The starting design is an 86-residue minibinder that lays its strands against its target, mitochondrial single-stranded DNA-binding protein 1-A from Euteleostomi.

Target sequence: MFHRPALQVFRQFARCQSTDSVILERSINKVQLLGRVGQDPVMRQAEGKNPVTIFSLATNELWRSGESETFHTAGDVNQKTTWHRISVFRPGLRDVAYQHVKKGARLLVEGKIDYGEYTDKNNVRRQATTIIADNIIFLSDLRDKL

Starting design: HSGVEVPIYRNNPNVVAIVLRAPNEEYLLLVIRRLRGGSFKVLVFDYVGDRILTRDVIVSEDELRRLVRSHVEKYRRKVEEALRRQ

Folding the sequences together gives this model.
């Protein structure tokens, strides 16, 4: 036997979904990446747009394949490196990143994922995925520490 | 001693990162942010085997000191036990 208040709340929630008026609902888009910087950052600014600092961050995953009985002696450990594009728009953080992020630095990056697309010169759709950084924590020695 | 290191990375006046590690193993990452009112937001990354367990907490200064001490002591004992088993 269900409770009447719970049913009423469910119908209200369902109505919100069906009417596509969900601007009152909040979502979560959070990414944490711990890795190493691949190249020194660049700063870009299109005319009339806000500037952005851009760099790449590598993360590594390790796994074992195949021969489990000889794993420790064979050293058959695979490593997958994934390169993440990091974009920093927020004033202050953008300038800190441009000035202090260096190739090889270890960082914790917190932000959100943004899926962009473009059509290249061959009419092929390409992904322009980036991580929009909200915070950067430096985990290595820095020449230009604040 | 055991070869355990505790590097500290001061990012700005309100943010510090503390790593607890050995040459071939990481144990803990703490990211500590001072908040208005004197409390702290602490991100805890606890390395357990091949996983990293994450949580965040808001603590007083006294709670922060206890949190740091307990994690340092926990991992010191683990390193000492590993050396005895060798």
């Amino acid at each position: 036997m269900f409770h009447r208040p719970a049913l009423q709340v469910f119908r209200q929630f369902a109505r919100c979904q069906s009417t596509d008026s969900v601007i009152l609902e909040r979502s979560i888009n959070k990414v944490q990446l711990l890795g190493r910087v691949g190249q020194d950052p660049v700063m870009r600014q299109a005319e009339g747009k806000n500037p952005v600092t851009i760099f790449s961050l590598a993360t590594n995953e390790l796994w074992r394949s195949g021969e489990s009985e000889t794993f420790h002696t064979a050293g058959d450990v695979n490593q997958k490196t994934t390169w993440h594009r990091i974009s920093v728009f927020r004033p202050g953080l953008r300038d800190v990143a441009y000035q202090h992020v260096k190739k090889g630095a270890r960082l914790l990056v917190e932000g959100k994922i943004d899926y962009g697309e473009y059509t290249d010169k061959n009419n092929v759709r390409r992904q322009a995925t980036t991580i929009i950084a909200d915070n950067i924590i430096f985990l290595s020695d820095l020449r230009d520490k604040l | 001693h055991s070869g355990v290191e505790v590097p500290i990375y001061r990012n700005n006046p309100n943010v510090v990162a503390i790593v607890l590690r050995a040459p071939n193993e990481e144990y803990l990452l703490l990211v500590i942010r001072r908040l208005r009112g004197g409390s702290f937001k602490v991100l805890v990354f606890d390395y357990v085997g091949d996983r990293i367990l994450t949580r965040d907490v808001i603590v007083s200064e006294d709670e922060l000191r206890r949190l740091v001490r307990s994690h340092v002591e926990k991992y010191r004992r683990k390193v000492e036990e590993a050396l005895r088993r060798q």

Structures and binding effects alike are computed here, and none is an experimental finding.

From the binder's first strand, Tyr9 rests on the target's Leu139 and Ser140 and hydrogen-bonds to the Leu139 backbone, while Asn11 lies against Ile137 and Phe138 and hydrogen-bonds to the Phe138 backbone. On the third strand, Glu26 forms a salt bridge with the target's Arg106, Leu29 meets Leu139 and Val31 meets Ile137. On the fourth, Phe45 covers the target's Gln32 and Leu108. Each round mutates the binder and is compared with the template, the best design up to that point.

Round 1 introduces L43K/D50N, and what you get is a large decline in predicted binding. In the template, Leu43 only grazes the target's Glu110, and Asp50, in a loop, has no lasting partner. The variant cannot be placed reliably, so there are no new contacts to read and no way to divide the blame. The template stays.

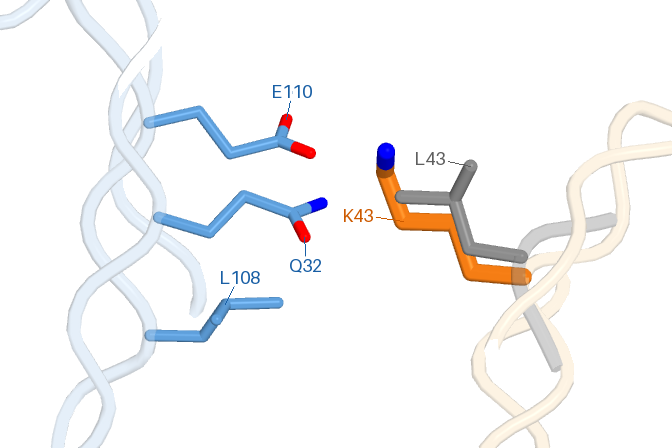
L43K, overlaid on the template's pose, near Gln32, Leu108 and Glu110, with the old side chain gray, the new one orange and target residues blue. Each close-up shows one of several predicted models, with close polar atoms joined by dashes; the text counts only contacts that most of the models share.

In round 2, our calculations indicate that R33W/L43K strongly disfavors complex formation. Arg33, on the third strand, has no regular contact to lose, and Leu43 has only its brush with Glu110. Again no dependable pose emerges. Lys43 is common to both rounds so far, but it has had company each time. Neither mutation is kept.

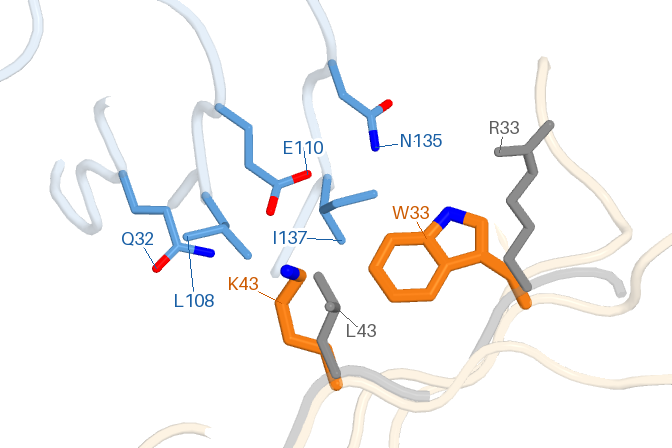
R33W/L43K, overlaid on the template's pose, with the target's Gln32, Leu108, Glu110, Asn135 and Ile137.

For round 3, the model says E26H/V31S greatly weakens the interface, leaving the binder without a settled position. Histidine lacks the negative charge that pairs Glu26 with the target's Arg106, and serine is a small, polar substitute for the valine against Ile137. Either loss could account for the result, and the pair is dropped.

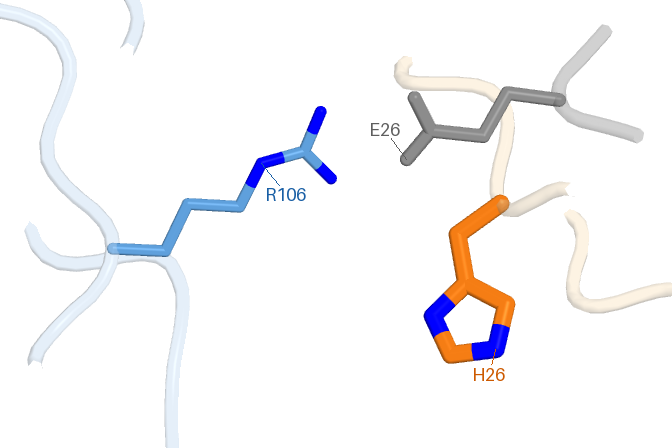
E26H, overlaid on the template's pose, beside the target's Arg106.

Make it E26Q/V31M in round 4, and predicted binding falls steeply, once more with no reliable pose. Glutamine keeps the shape of glutamate but cannot form a salt bridge with Arg106. Methionine is hydrophobic, but longer and more flexible than the valine on Ile137. The charge at 26, the compact fit at 31 or both may be needed, and the template keeps both.

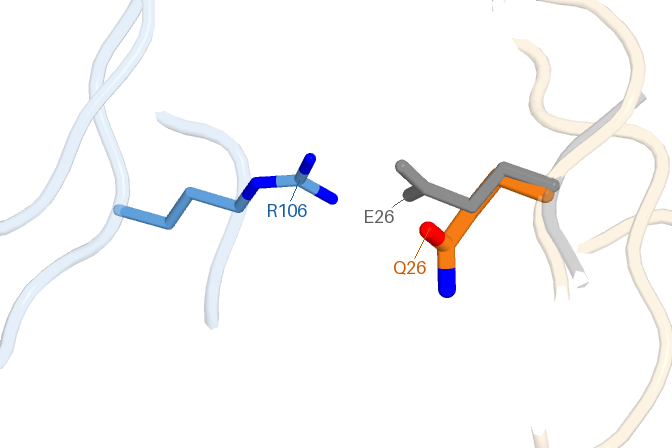
E26Q, overlaid on the template's pose, beside the target's Arg106.

Round 5 tests D50N alone, and by our calculations it strongly disfavors the complex. Where Asp50 has no stable contact, Asn50 skims the target's Leu62 and Arg64, and the binder shifts position. Those faint contacts do not explain so large a loss, but this mutation by itself could have been enough to sink round 1. It is discarded.

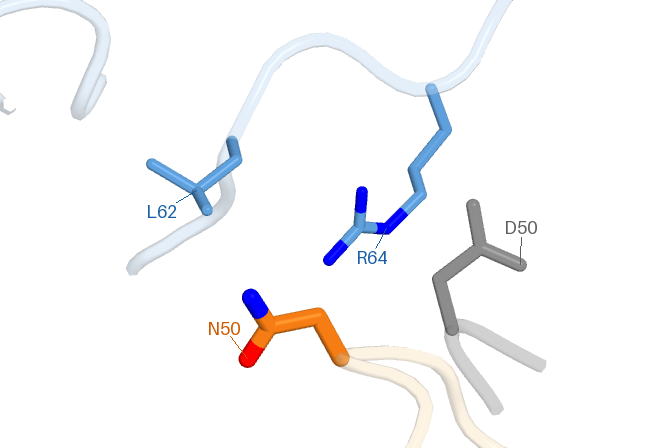
D50N with the target's Leu62 and Arg64.

In round 6, the model says L29I/F45V strengthens the interface. Ile29 keeps the contact that leucine makes with the target's Leu139, while Val45 sits on Leu34 in place of the phenylalanine's Gln32 and Leu108. Elsewhere, the binder's Val15 now meets Ile137, and Arg33 gains a salt bridge with Glu110.

Both new side chains are β-branched, which suits strands, and removing the bulky ring may let the two surfaces settle together. Neither mutation can be credited alone, and both enter the template.

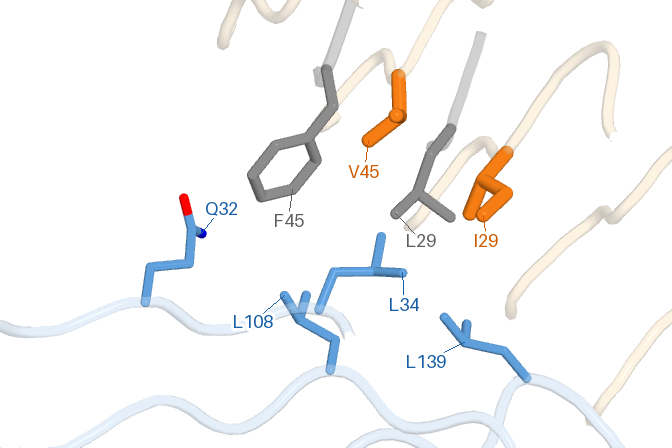
L29I/F45V with the target's Gln32, Leu34, Leu108 and Leu139.

Round 7 brings V19T/R33W and a sharp decline in predicted binding. Val19, on the second strand, rests on the target's Leu139, a contact the more polar threonine does not hold. Trp33 gives up the salt bridge with Glu110 for glancing contacts with Glu110, Asn135 and Ile137, and the pose moves. Losing hydrophobic packing and a charge pair together is a plausible cause. The template is unchanged.

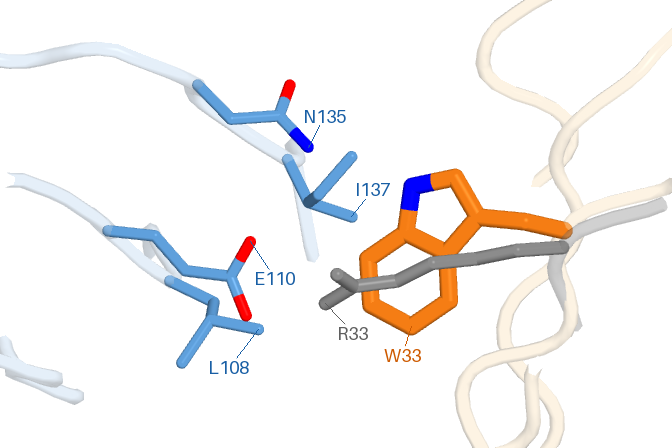
R33W with the target's Leu108, Glu110, Asn135 and Ile137.

Our calculations indicate that Y9A/E26P, in round 8, heavily disfavors complex formation, and they yield no trustworthy pose. Alanine removes the ring that lies along the target's Leu139, Ser140 and Asp141. Proline removes the charge facing Arg106 and, having no backbone amide hydrogen, fits poorly in most strand positions. Either could be damaging, and neither is carried forward.

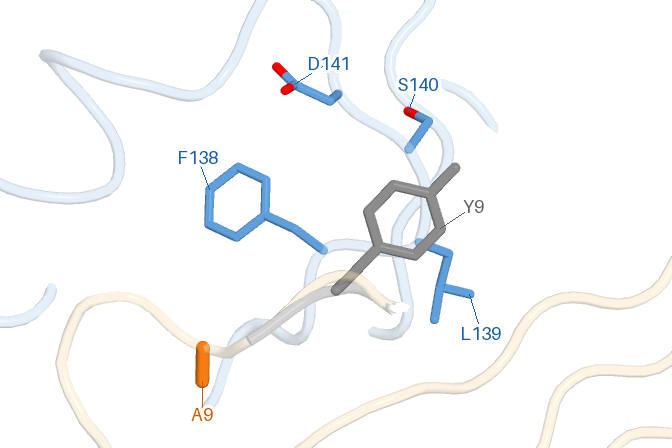
Y9A, overlaid on the template's pose, with the target's Phe138, Leu139, Ser140 and Asp141.

The model says P7E, in round 9, strengthens the interface. Pro7, on the first strand, has no consistent partner, whereas Glu7 lies against the target's Arg143. An acidic side chain suits an arginine neighbor, although the modelled contact is packing and not a salt bridge. Replacing proline may also make the strand more regular. Glu7 joins the template.

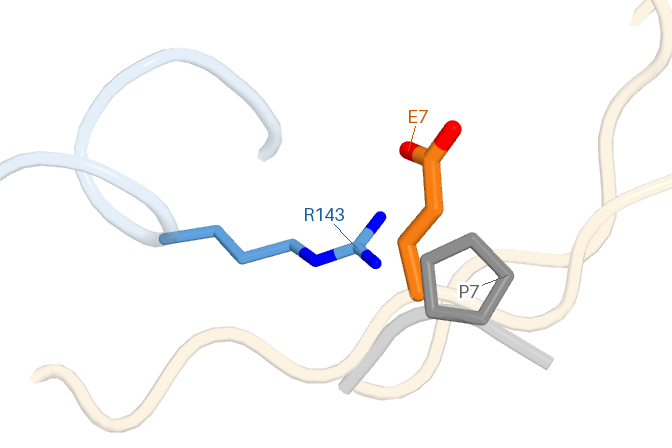
P7E beside the target's Arg143, with the previous binder overlaid on the new pose.

Introduce R33W/L43K on this template, in round 10, and what you get is no real shift in predicted binding. Trp33 leaves Glu110 and lies on the target's Ile137. Lys43 takes over that salt bridge, hydrogen-bonds to Gln32 and rests on Leu108, where leucine only brushes Gln32 and Leu108. The binder's Thr54 also gains a hydrogen bond to Gln32, while its Asp56 comes close to the like-charged Glu110.

Gains and losses seem to cancel, and the template stays. The same pair is very costly in round 2, so its effect depends on the surrounding sequence.

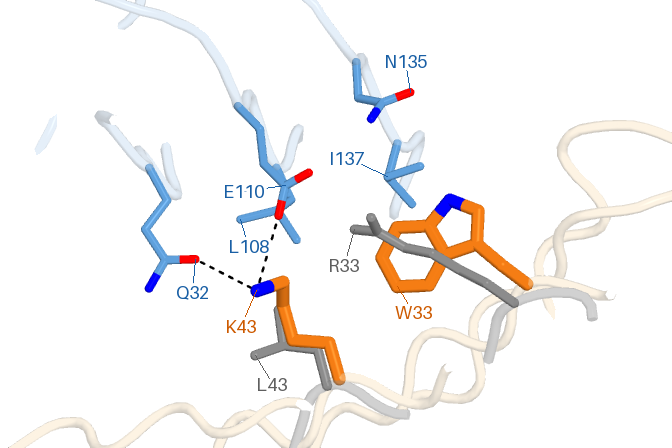
R33W/L43K with the target's Gln32, Leu108, Glu110, Asn135 and Ile137.

In round 11, our calculations indicate that N24S/V44I is roughly neutral toward complex formation. Neither position 24, in a loop, nor position 44, on the fourth strand, engages the target before or after. The side chain at 44 probably points away from the target, as side chains alternate along a strand. The mutations are not adopted.

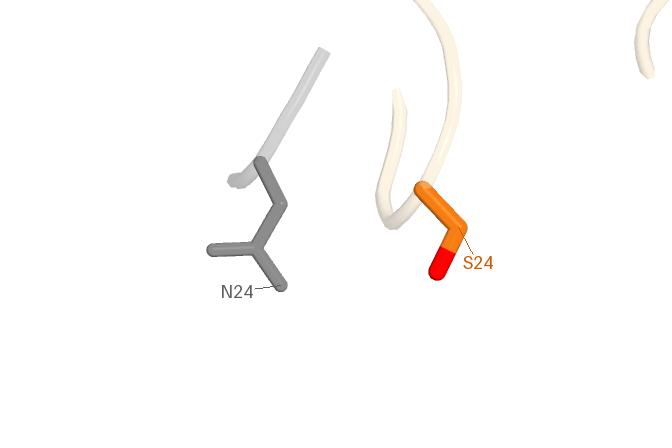
N24S, with the previous binder overlaid on the new pose and no target residue near enough to draw.

For round 12, the model says I29L/D50N weakens the interface. In this template Ile29 reaches the target's Leu34 as well as Leu139, and leucine retains only Leu139. Asn50 skims Arg64, as aspartate does, and also Glu69. The binder's Tyr27 gains a hydrogen bond to Arg106, but its Arg21 draws near that same positive charge. Isoleucine may be the better fit at 29, though Asn50 could explain the loss by itself. The template stands.

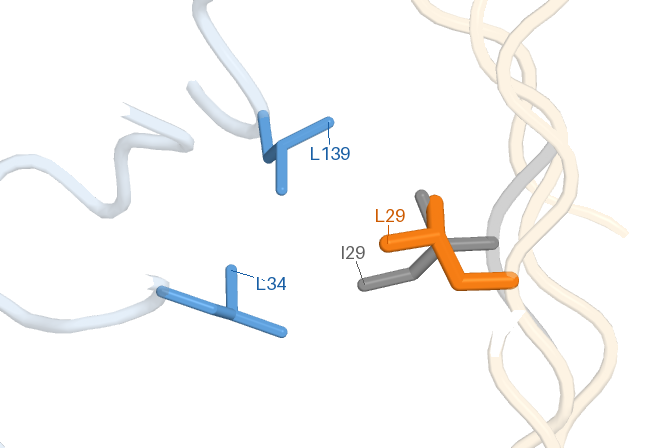
I29L with the target's Leu34 and Leu139.

Round 13 introduces R33W/D50N, and predicted binding declines. Trp33 again trades the Glu110 salt bridge for contact with Ile137, Asn50 stays on the fringe of Arg64, and the binder's Leu43 settles on Leu108. Unlike round 10, this variant has no Lys43 to take over at Glu110. That may matter, but Asn50 again clouds the reading. Both mutations are set aside.

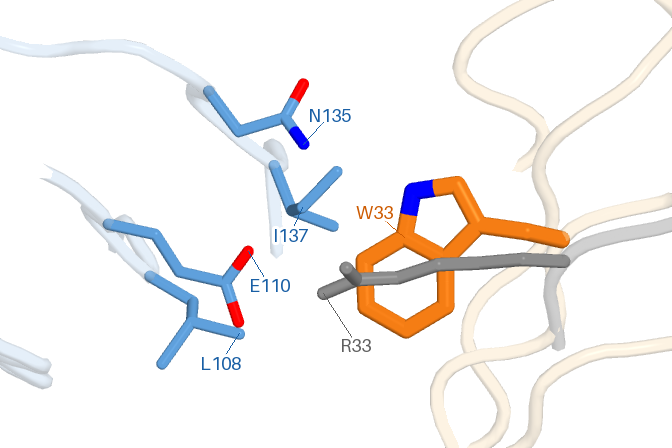
R33W with the target's Leu108, Glu110, Asn135 and Ile137.

Our calculations indicate that L43I/D50I, in round 14, favors complex formation. Ile43 sits squarely on the target's Leu108, which leucine only grazes. Ile50 lies against Leu62 and Trp63, replacing aspartate's faint touch on Arg64. The salt bridge with Glu110 passes from the binder's Arg33 to its Lys41, and Asp56 moves close to Glu110.

Added hydrophobic packing is the likely source of the gain, though the two shares cannot be separated. Since isoleucine is uncharged too, loss of charge seems an incomplete explanation for the trouble with Asn50. Both mutations enter the template.

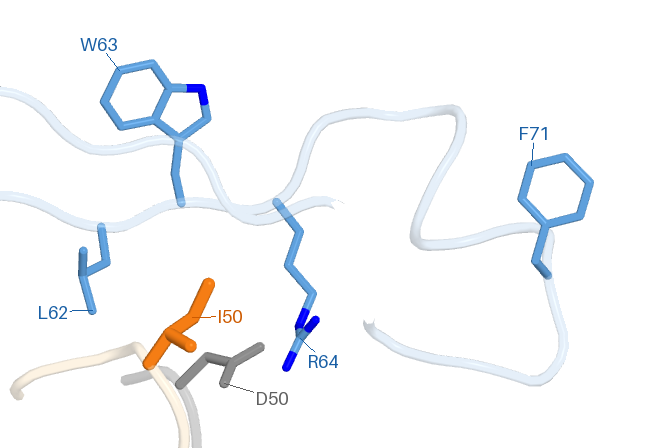
D50I with the target's Leu62, Trp63, Arg64 and Phe71.

In round 15, the model says Y9F leaves the interface essentially intact. Tyr9 now lies on the target's Leu139, Ser140 and Leu142, and phenylalanine keeps Leu139 and Ser140. The ring therefore appears to do the work, with little owed to the hydroxyl or the reach to Leu142. The template retains tyrosine.

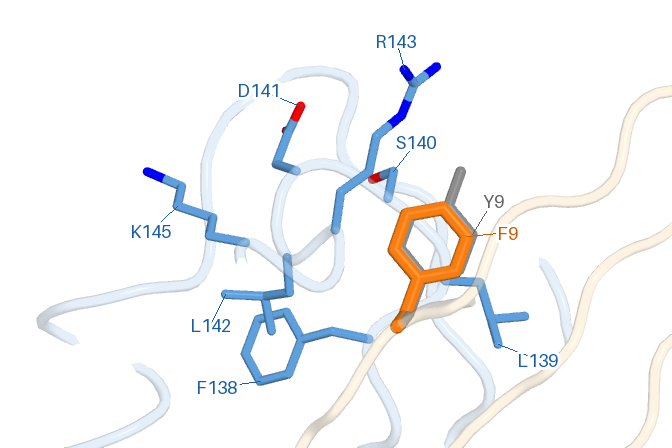
Y9F with the target's Phe138, Leu139, Ser140, Asp141, Leu142, Arg143 and Lys145.

Introduce N11D/I43V in round 16, and what you get is a large drop in predicted binding, with no convincing pose. Asn11 lies on the target's Ile137 and Phe138 and hydrogen-bonds to the Phe138 backbone. Aspartate puts a charge against that hydrophobic surface and loses the amide's ability to donate a hydrogen bond. Valine shortens the side chain that reaches Leu108. Either or both may be responsible, and neither is kept.

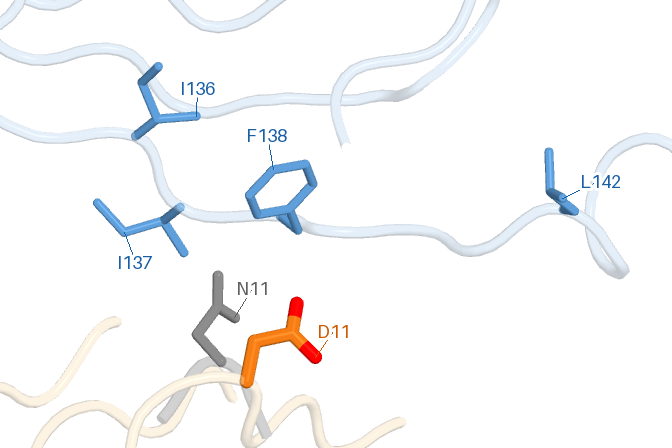
N11D with the target's Ile136, Ile137, Phe138 and Leu142.

In round 17, our calculations indicate that I43K alone strongly disfavors the complex, which no longer has a well-defined pose. The branched hydrophobic side chain on Leu108 is gone. Lysine is tolerated here in round 10, where Arg33 is absent and Lys43 pairs with Glu110. With Arg33 present and Lys41 already serving Glu110, it may only crowd positive charges together. Removing Arg33 is not sufficient, however, as round 2 shows. Ile43 stays.

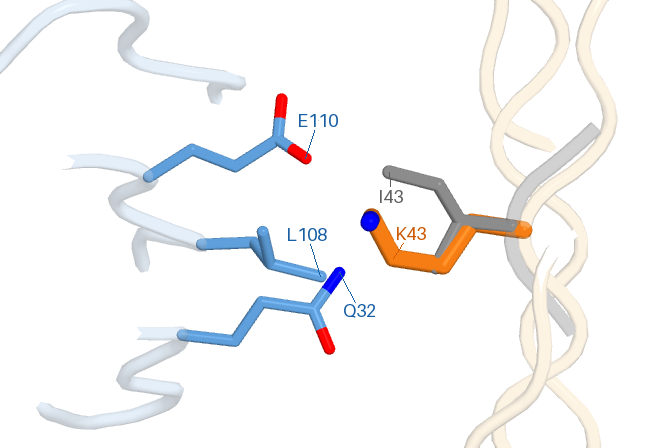
I43K, overlaid on the template's pose, with the target's Gln32, Leu108 and Glu110.

The model says Y27R/I50V, in round 18, weakens the interface. Tyr27, on the third strand, lies against the target's Arg106, while arginine finds no lasting contact there, as might be expected between like charges. The binder's Arg21 also ends up near Arg106. The shorter Val50 keeps Leu62 but loses Trp63. Both positions give up packing, so either may contribute, and the template is unchanged.

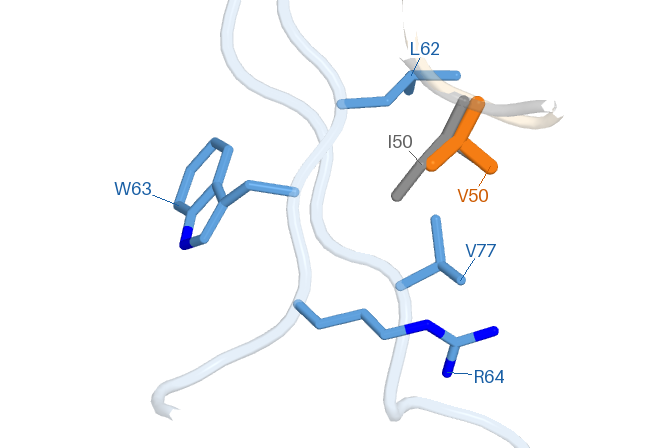
I50V with the target's Leu62, Trp63, Arg64 and Val77.

The best design overall is the template from round 14, carrying P7E/L29I/L43I/F45V/D50I. Its predicted binding is far better than that of the starting design, and its interface is modelled with confidence.

Final design: HSGVEVEIYRNNPNVVAIVLRAPNEEYLILVIRRLRGGSFKVIVVDYVGIRILTRDVIVSEDELRRLVRSHVEKYRRKVEEALRRQ

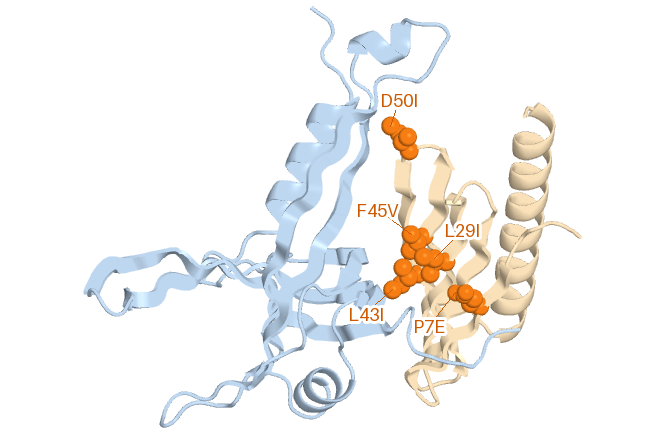
The whole final complex, with the target pale blue, the binder pale orange and the side chains that differ from the start as orange spheres.

For this target, the predictions favor compact, branched hydrophobic side chains across the strand face: the binder's Ile29 on Leu139, Val31 on Ile137, Ile43 on Leu108 and Val45 on Leu34. From the neighboring loop, Ile50 extends that surface to Leu62 and Trp63. Along the target's stretch from Ile137 to Leu142, they favor an aromatic ring at binder position 9, either tyrosine or phenylalanine, and the neutral amide of Asn11 at the Phe138 backbone. Glutamate is preferred to proline at 7, although its contact with Arg143 is not a steady part of the final interface.

The polar contacts are more changeable. The target's Glu110 has a basic partner in every improved design, Lys41 in the final one, where the binder's Asp56 hydrogen-bonds to Gln32 at the possible cost of sitting near Glu110. The target's Arg106 ends up with Tyr27 against it and a hydrogen bond from the binder's Tyr47, and the early salt bridge from Glu26 no longer features.

The clearest things to avoid, each predicted to be very costly on its own, are asparagine at 50 and lysine in place of Ile43. Evidence from paired mutations also argues against removing the ring at 9, charging position 11, putting polar side chains at 19 or 31, replacing Glu26, and presenting a positive charge to Arg106. Tryptophan at 33 never appears in a variant with better predicted binding.